Designing a nanobody against a Nonomuraea signal transduction histidine kinase

The chemical problem on this Nonomuraea histidine kinase was how to cover a surface built mostly of beta strands, where small alanine, serine and threonine side chains lay among a tryptophan, a glutamate and an arginine. A binder had to bury nonpolar surface while compensating the polar groups it took away from water. All structures and outcomes here were model predictions, and experiments might show otherwise.

Target sequence: MRGGRSLAETLGEDLDEWSARTGITVETWALPDHDVPPRLADGIRRALREALANVERFSRPRVVSVAITVSPSGLRMTVADDGEGTGWELAGLRAVFAELGGRVSANHLPGQGTTLTGVVARAR

Starting nanobody (VHH): QVQLVESGGGSVQAGGSLRLSCAASGSSVEDLNIGWYRQAPGKQRELVAAILDDGFTGYADFVKGRFTISRDNAKNTVYLQMNSLKPEDTAVYYCKAFTSNVGGGRTYLAYWGQGTQVTVSS

Computed backbone of the complex, before any changes:
């Protein structure tokens, strides 16, 4: 087994494990293509876990699409599902993004599903 | 509201090239995250390549280095340039779009067209 996994490999494994456990298909559109400081990496992993918990508990979709990018403009996370459920509990996600200096929101459109978007602008 | 129309498929010998088009209407393509999927007979759809509204591009490992996704804002179209095609690339290719709600924009979750058939002969 290889030691020392990249952030993308770690997030991919988190997504695979969650998908296998829940039976929900994950479509991974983007994961960070480079490593980041450990605090940001931990925050990204925590944010992803909180988002997926909301998908599982409240949306109950067939498919979730995930895009996580880090660029000179900052972190962007999008988690979009095709579920009919509403009532996401955002306190955990807001706490994670606040610790990172960012924001998060989720929007539900009837018949379309829920999209969570979180952003952290590049730090001062 | 958002509609996507795929085109550009066809039959080609192994090693050949094709360019697929995903023409969008109902929204500007630069506001969409657009992904190409493929589905071979008896298999599930799988994501092949994606271009996000911020310009990021990503590729599945099985096509990396052979396929290139690009966007032409003037034609409101996303392209998938497929080179060095293999028989394993034979599938119906579909595009899908959604928006990111950065700054509170509208959410479009999924629109699929009829797909375009790609057939690669040995």
């Amino acid at each position: 087994m290889r030691g020392g996994r990249s952030l993308a490999e770690t997030l991919g494994e988190d997504l695979d494990e969650w998908s296998a456990r829940t039976g929900i298909t994950v479509e991974t559109w983007a994961l960070p293509d480079h490593d980041v400081p450990p605090r940001l990496a931990d925050g990204i992993r925590r944010a992803l876990r909180e988002a997926l918990a909301n998908v599982e508990r409240f949306s109950r979709p067939r498919v979730v699409s995930v895009a996580i990018t880090v660029s000179p403009s900052g972190l962007r996370m999008t988690v979009a599902d095709d579920g009919e459920g509403t009532g996401w509990e955002l306190a955990g996600l807001r706490a994670v993004f606040a610790e990172l200096g960012g924001r998060v929101s989720a929007n539900h459109l009837p018949g379309q599903g829920t999209t969570l978007t979180g952003v952290v602008a590049r730090a001062r | 509201q958002v509609q996507l129309v795929e085109s550009g498929g066809g039959s080609v010998q192994a090693g050949g090239s094709l360019r697929l088009s995903c023409a969008a209407s109902g929204s500007s393509v630069e506001d969409l995250n657009i992904g190409w999927y493929r589905q071979a007979p008896g298999k599930q759809r799988e994501l092949v390549a994606a271009i996000l509204d911020d310009g990021f591009t990503g590729y599945a490992d099985f096509v990396k280095g052979r396929f290139t996704i690009s966007r032409d804002n003037a034609k409101n179209t996303v392209y998938l340039q497929m080179n060095s095609l293999k028989p394993e690339d034979t599938a119906v290719y579909y595009c899908k779009a959604f928006t990111s709600n950065v700054g509170g924009g509208r959410t479009y979750l999924a629109y699929w067209g009829q797909g375009t058939q790609v057939t690669v002969s040995s």

Numbering is sequential along each chain, with no antibody scheme, and residues belong to the binder unless marked as the target's. At the start, Asn33, Tyr37, Leu47, Ala50, Leu52, Lys96 and Phe98 surrounded target Trp29. Lys96 formed a salt bridge with target Glu27, as did Asp53 and Asp54 with target Arg76. Each trial was built on and compared with the best design so far, the incumbent.

Trial 1 combined p.Asn101Thr and p.Leu109Ile in CDR3. Asn101 had a backbone hydrogen bond with target Thr117, and Leu109 lay against target Gln112 and Gly113. Were the binder to take on both, the predicted result would be essentially no change in binding, so the incumbent stayed. Thr101 only grazed target Thr117, while Ile109 added target Leu109 and Thr114. The changes may have offset each other or simply mattered little.

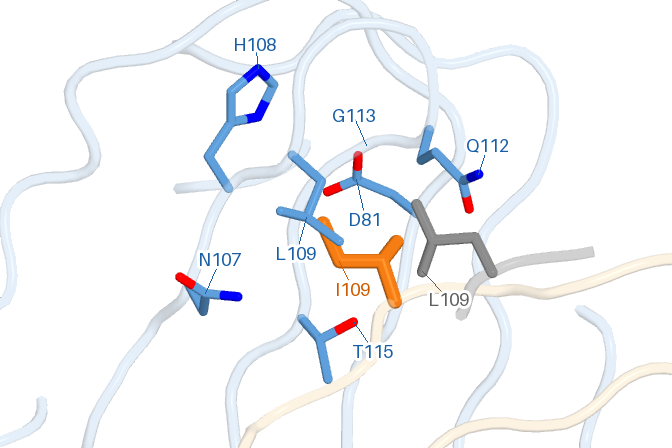
The p.Leu109Ile site near target Leu109, Gln112 and Gly113, with the old side chain gray, the new one orange and target residues blue. Each close-up shows one of several predicted models, with close polar atoms joined by dashes; a bond that most other predictions lack is treated as absent in the text.

Trial 2 made p.Ile34Pro in CDR1, where isoleucine had just brushed target Trp29. Per the run, the mutation appeared to compromise predicted binding severely, and it was dropped. No reliable bound arrangement emerged. Proline lacks a backbone NH and restricts the chain, so it may have distorted the support for neighboring interface residues.

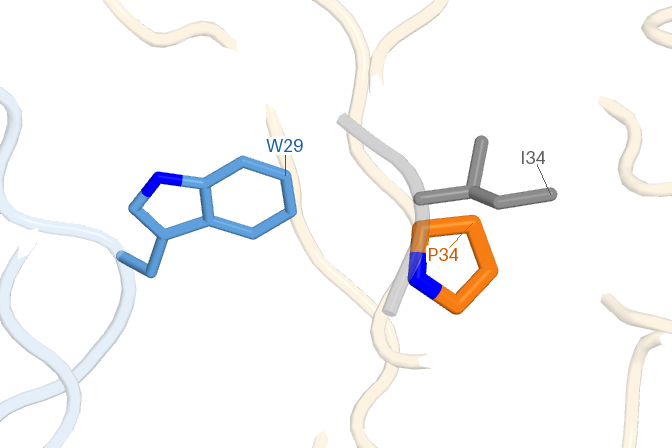
The p.Ile34Pro site with target Trp29.

Trial 3 made p.Ser100Glu in CDR3, replacing a hydrogen bond partner of target Thr78. In this binder, the mutation greatly reduced predicted binding and was discarded. The nanobody could not be placed with confidence. Perhaps a longer, charged side chain could not fit where the small hydroxyl had approached the strand.

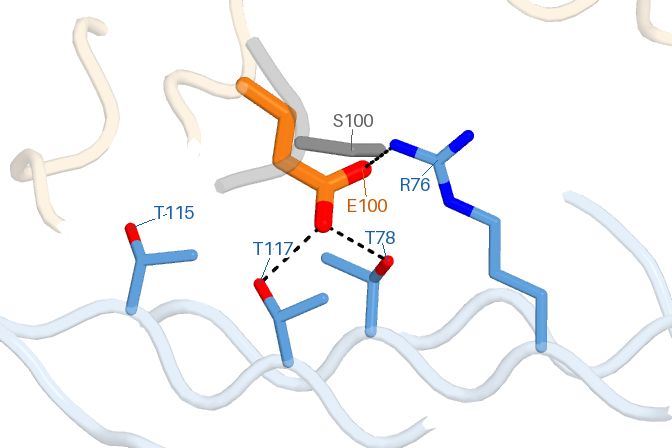
The p.Ser100Glu site with target Arg76, Thr78 and Thr117.

Trial 4 tested p.Leu109Ile alone, at the leucine resting on target Gln112 and Gly113. It made modelled binding no different to speak of, and the incumbent stayed. Ile109 added target Asp81 and Thr114, and Phe98 reached target Ala80. Either isomer apparently served here, and extra contacts did not amount to an advantage.

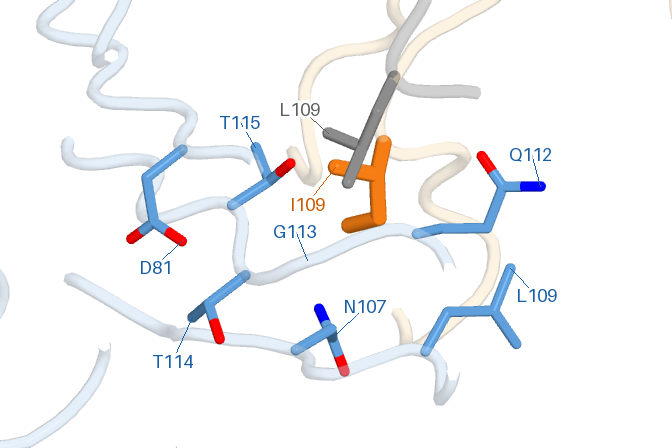
The p.Leu109Ile site with target Asp81, Gln112, Gly113 and Thr114.

Trial 5 joined p.Ile34Thr, p.Leu52Phe and p.Ser100Lys. Ile34 had skimmed target Trp29, Leu52 in CDR2 had covered target Trp29, Ala30 and Ala67, and Ser100 had bonded to target Thr78. Were the binder to adopt these, the expected result would be a large loss of binding, so none was kept. There was no trustworthy complex to inspect. Crowding at 52 or 100 was plausible, but no single mutation could be blamed.

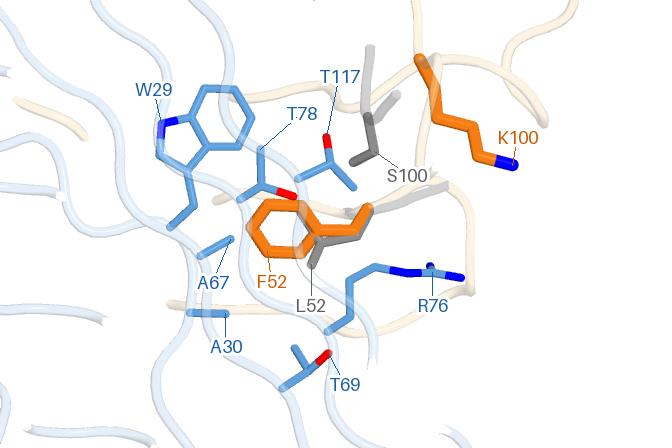
The p.Leu52Phe and p.Ser100Lys sites with target Trp29, Ala30, Ala67 and Thr78.

Trial 6 introduced p.Gly35His, p.Ser100Thr and p.Leu109Val. Gly35 in CDR1 had lightly touched target Trp29, Ser100 had bonded to target Thr78, and Leu109 had met target Gln112 and Gly113. Per the run, the set appeared to compromise computed binding badly and was rejected. The binding geometry became uncertain. Histidine may have lacked room, or threonine's extra methyl may have interfered, but the effects were not separated.

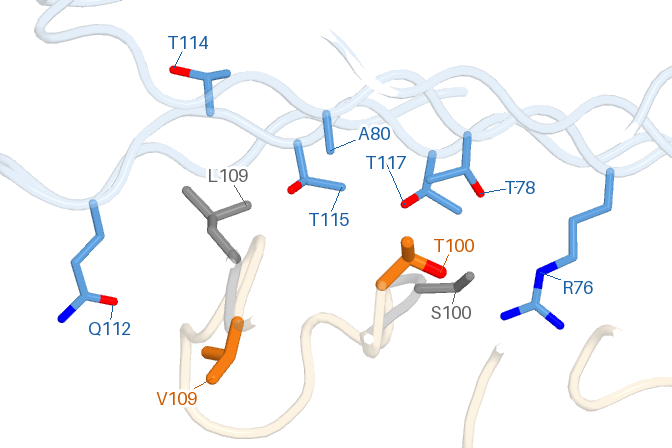
The p.Ser100Thr and p.Leu109Val sites with target Thr78, Gln112 and Thr115.

Trial 7 paired p.Ile34Val with p.Arg106Gly. Ile34 had marginal contact with target Trp29, and Arg106 in CDR3 had no consistent partner. In this binder, the pair boosted predicted binding and was carried forward. Neither position gained contacts, although Phe98 now met target Ala80. That contact had also appeared in trial 4 without benefit, so the contacts did not explain the gain.

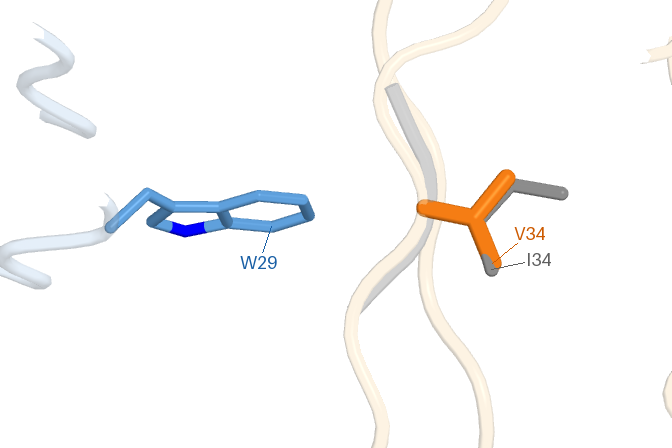
The p.Ile34Val site with target Trp29.

Trial 8 made p.Asp54Asn in CDR2, where the incumbent's aspartate hydrogen bonded to target Thr69. The mutation made predicted binding stronger and joined the incumbent. Asn54 kept that bond and leaned on target Arg76. Elsewhere, Gly106 gained a backbone hydrogen bond to target Asn107, and Lys96 left target Trp29. With Asp53 already supplying a countercharge for the arginine, a neutral amide may have been cheaper to bury than a second carboxylate.

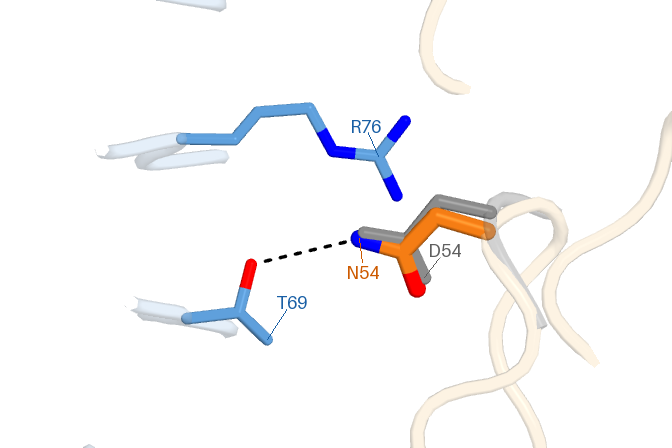
The p.Asp54Asn site with target Thr69 and Arg76.

Trial 9 combined p.Lys96Met, p.Gly105Leu and p.Thr107Leu in CDR3. Lys96 had paired with target Glu27, while the other two had grazed target Asn107. Were the binder to take on all three, the modelled result would be a loss of binding, so they were dropped. Met96 traded the salt bridge for contact with target Trp29, both leucines made only glancing contacts, and Tyr37 lost its hydrogen bond to that tryptophan. The added hydrophobic bulk probably failed to repay the polar losses.

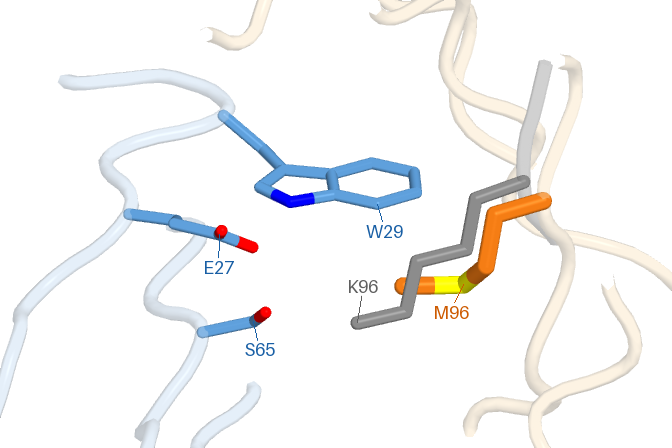
The p.Lys96Met site with target Glu27, Trp29 and Ser65.

Trial 10 made p.Leu32Ile at a CDR1 position with no persistent target contact. Per the run, it appeared to compromise predicted binding and was not kept. Ile32 also stayed off the target, yet Ser100 and Gly103 gained backbone hydrogen bonds to target Thr117 and Ser105, and Val102 met target Arg103. These gains did not explain the loss, though they suggested an indirect effect on CDR3.

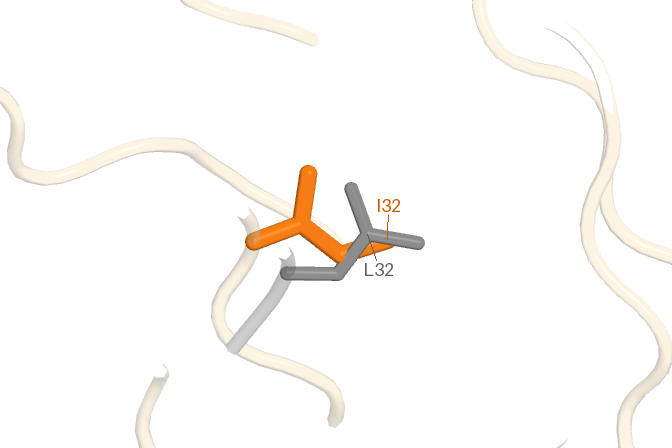
The p.Leu32Ile site, with no target residue near enough to draw.

Trial 11 made p.Thr107Val, at the threonine that brushed target Asn107. In this binder, it did not appreciably alter computed binding, and threonine stayed. Val107 merely skimmed target Leu109, so exchanging a hydroxyl for a methyl probably mattered little at so loose a contact.

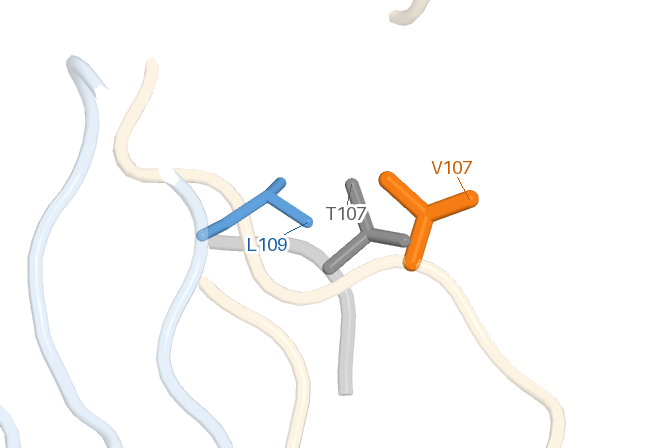
The p.Thr107Val site with target Leu109.

Trial 12 paired p.Phe56His and p.Gly58Lys in CDR2. Phe56 had rested on target Thr69, and Gly58 had scarcely reached target Trp29. The pair made modelled binding weaker and was discarded. His56 still met target Thr69, Lys58 and Lys96 contacted target Trp29, and Val102 reached target Arg103, but Asn54 lost target Arg76. That loss, the more polar ring or the added charge could have been responsible.

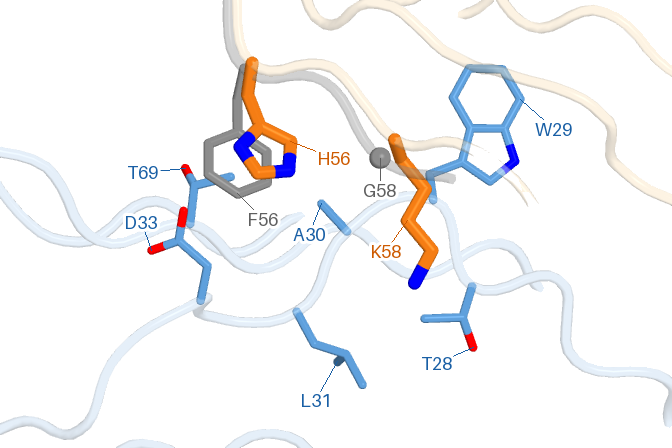
The p.Phe56His and p.Gly58Lys sites with target Trp29, Ala30 and Thr69.

Trial 13 introduced p.Asp53Asn, p.Phe98Leu and p.Gly103Lys. Asp53 had formed a salt bridge with target Arg76, Phe98 had spanned target Trp29, Ser65 and Ala80, and Gly103 had grazed target Ser105. Were the binder to accept these, the predicted result would be a severe loss of binding, so the incumbent stood. No dependable complex was obtained. Removing a charge pair and shrinking a central side chain could both have hurt, but neither was isolated.

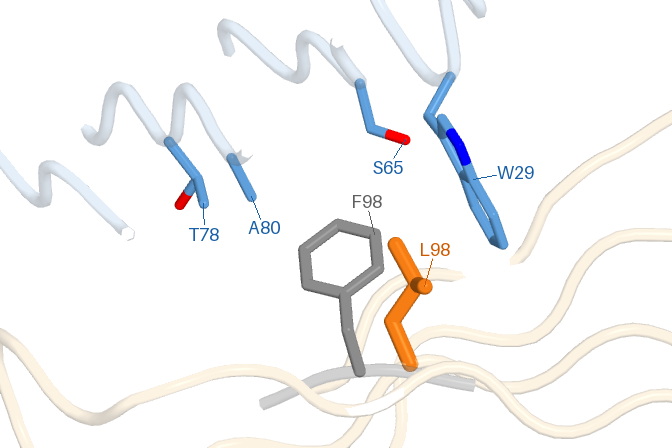
The p.Phe98Leu site with target Trp29, Ser65 and Ala80.

Trial 14 combined p.Phe98Met, p.Tyr108Leu and p.Leu109Ile in CDR3. Phe98 had covered target Trp29, Ser65 and Ala80, Tyr108 had shared that alanine, and Leu109 now only brushed target Gln112. Per the run, the trio appeared to boost predicted binding, giving a new incumbent.

Met98 lay against target Trp29, Leu108 against target Thr115, and Ile109 against target Leu109. Leu47 reached target Glu27, and Ala110 gained a backbone hydrogen bond to target Gln112. The Lys96 salt bridge disappeared, as did the hydrogen bonds from Tyr37 to target Trp29 and Ser100 to target Thr78. Slimmer side chains may have seated the loop well enough to cover those costs, though the credit belonged to the set.

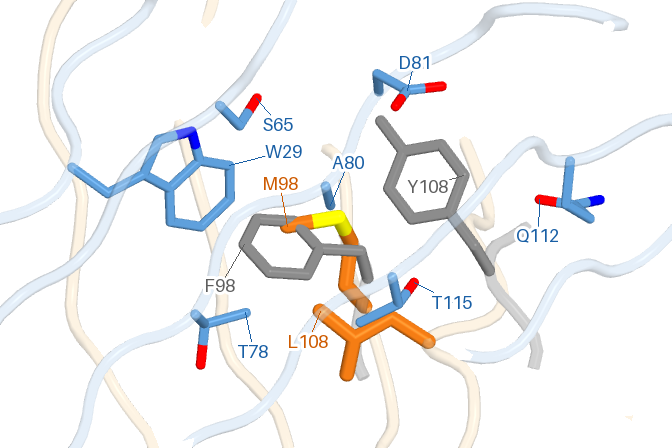
The p.Tyr108Leu and p.Phe98Met sites with target Trp29, Ala80 and Thr115.

Trial 15 paired p.Asn54Leu with p.Ile109Leu. Asn54 had engaged target Thr69 and Arg76, and Ile109 had touched target Leu109. In this binder, the pair sharply reduced expected binding and was rejected. Leu54 kept the arginine contact without the hydrogen bond, and binder Leu109 spread onto target Gly113 through Thr115. The nanobody shifted, taking Leu52 off target Trp29. Since the isomers at 109 had earlier been interchangeable, losing the amide at 54 was the likelier cause.

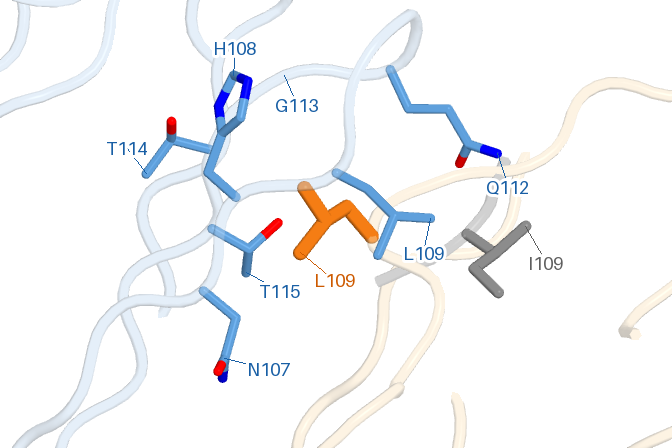
The p.Ile109Leu site with target Leu109, Gly113, Thr114 and Thr115.

Trial 16 made p.Leu108Glu, at the leucine lying on target Thr115. It made predicted binding much weaker and was dropped. Glu108 left that threonine and hardly reached target Leu109. The binder moved, separating Leu47, Leu52 and Phe56 from target Glu27, Trp29 and Ser71 respectively, despite some new contacts. The carboxylate probably resisted burial at a spot suited to uncharged packing.

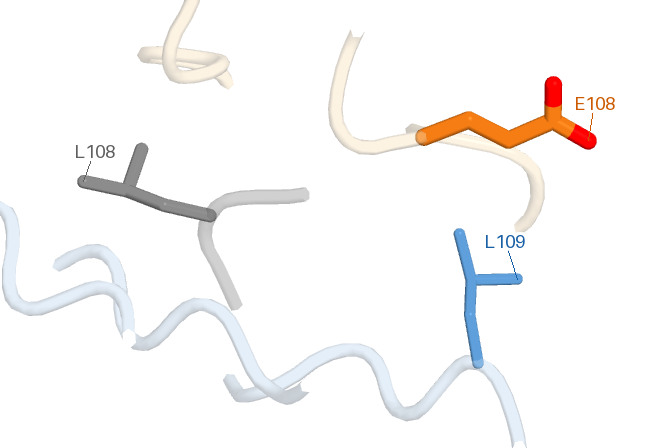
The p.Leu108Glu site with target Leu109, the old binder overlaid on the new pose.

Trial 17 made p.Asn33Trp in CDR1, where asparagine had contacted target Trp29. Were the binder to take on this mutation, the computed result would be a large improvement in binding, so it was kept. Trp33 retained target Trp29 and extended to target Ala67 and Thr78. Thr107 hydrogen bonded to the backbone of target Asn107, and Ile109 met target Gln112 as Ala110 lost its bond there. The broad indole likely filled space above the short target side chains that asparagine had left open.

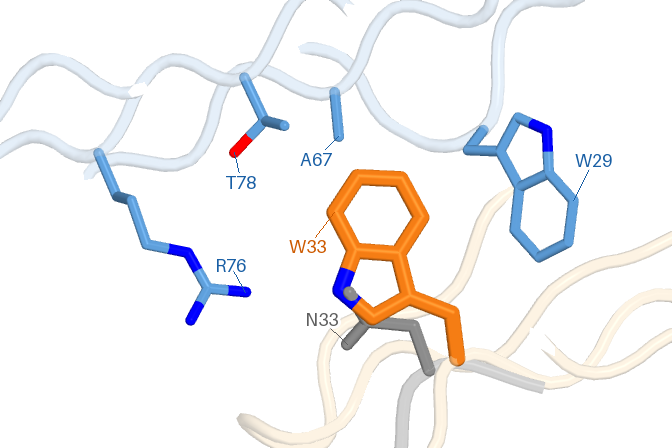
The p.Asn33Trp site with target Trp29, Ala67 and Thr78.

Trial 18 made p.Asn54Gly, removing the side chain that bonded to target Thr69 and leaned on target Arg76. Per the run, it appeared to compromise modelled binding, and asparagine stayed. Gly54 held no lasting contact, and Leu52 lost target Ala67. A new backbone hydrogen bond between Gly105 and target Asn107 apparently could not replace what the amide had supplied.

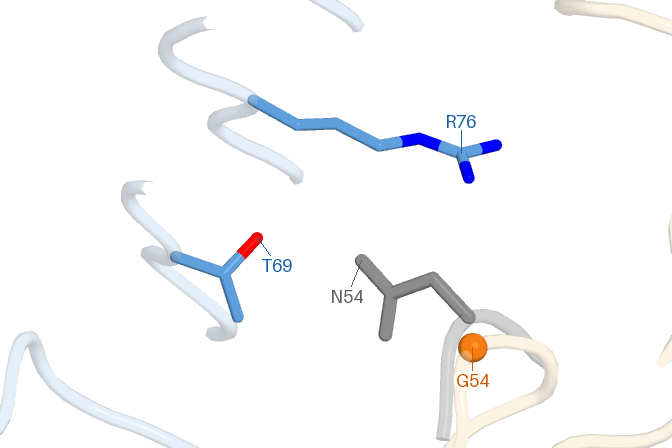
The p.Asn54Gly site with target Thr69 and Arg76.

The best design came from trial 17 and carried p.Asn33Trp, p.Ile34Val, p.Asp54Asn, p.Phe98Met, p.Arg106Gly, p.Tyr108Leu and p.Leu109Ile. It was predicted to bind far better than the start, with a confidently modelled interface that again included the Lys96 salt bridge.

Final sequence: QVQLVESGGGSVQAGGSLRLSCAASGSSVEDLWVGWYRQAPGKQRELVAAILDNGFTGYADFVKGRFTISRDNAKNTVYLQMNSLKPEDTAVYYCKAMTSNVGGGGTLIAYWGQGTQVTVSS

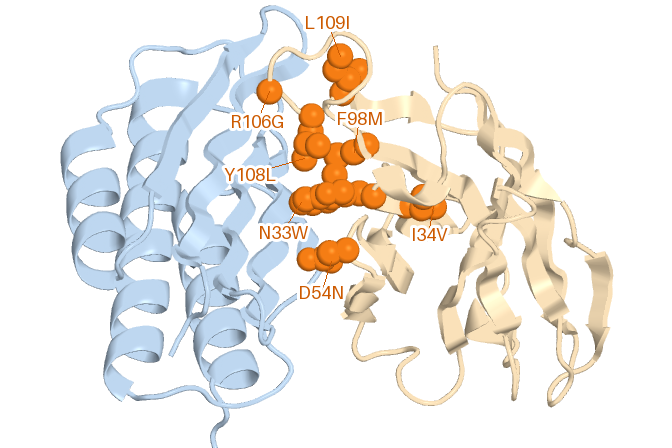
The final complex, with the target pale blue, the binder pale orange and side chains that differ from the start as orange spheres.

The predictions favored a largely hydrophobic enclosure for target Trp29, built from Trp33, Ala50, Leu52, Met98 and the framework residues Tyr37 and Leu47. The clearest single gain came from the large aromatic at 33. Around that core, the preferred design matched target Glu27 with Tyr37 and Lys96, and target Arg76 with Asp53. Position 54 did best as a neutral amide bonding to target Thr69, beside the ring of Phe56. Aliphatic side chains at 108 and 109 suited the patch around target Thr115 and Leu109.

The predictions argued against proline at 34, glutamate at 100 or 108, glycine at 54 and even the conservative isoleucine at 32. Leucine at 54 and lysine or threonine at 100 also fared poorly, though only alongside other mutations. Overall, they favored keeping a small serine at 100, filling the space beside the target's tryptophan and giving the surrounding polar groups suitable partners.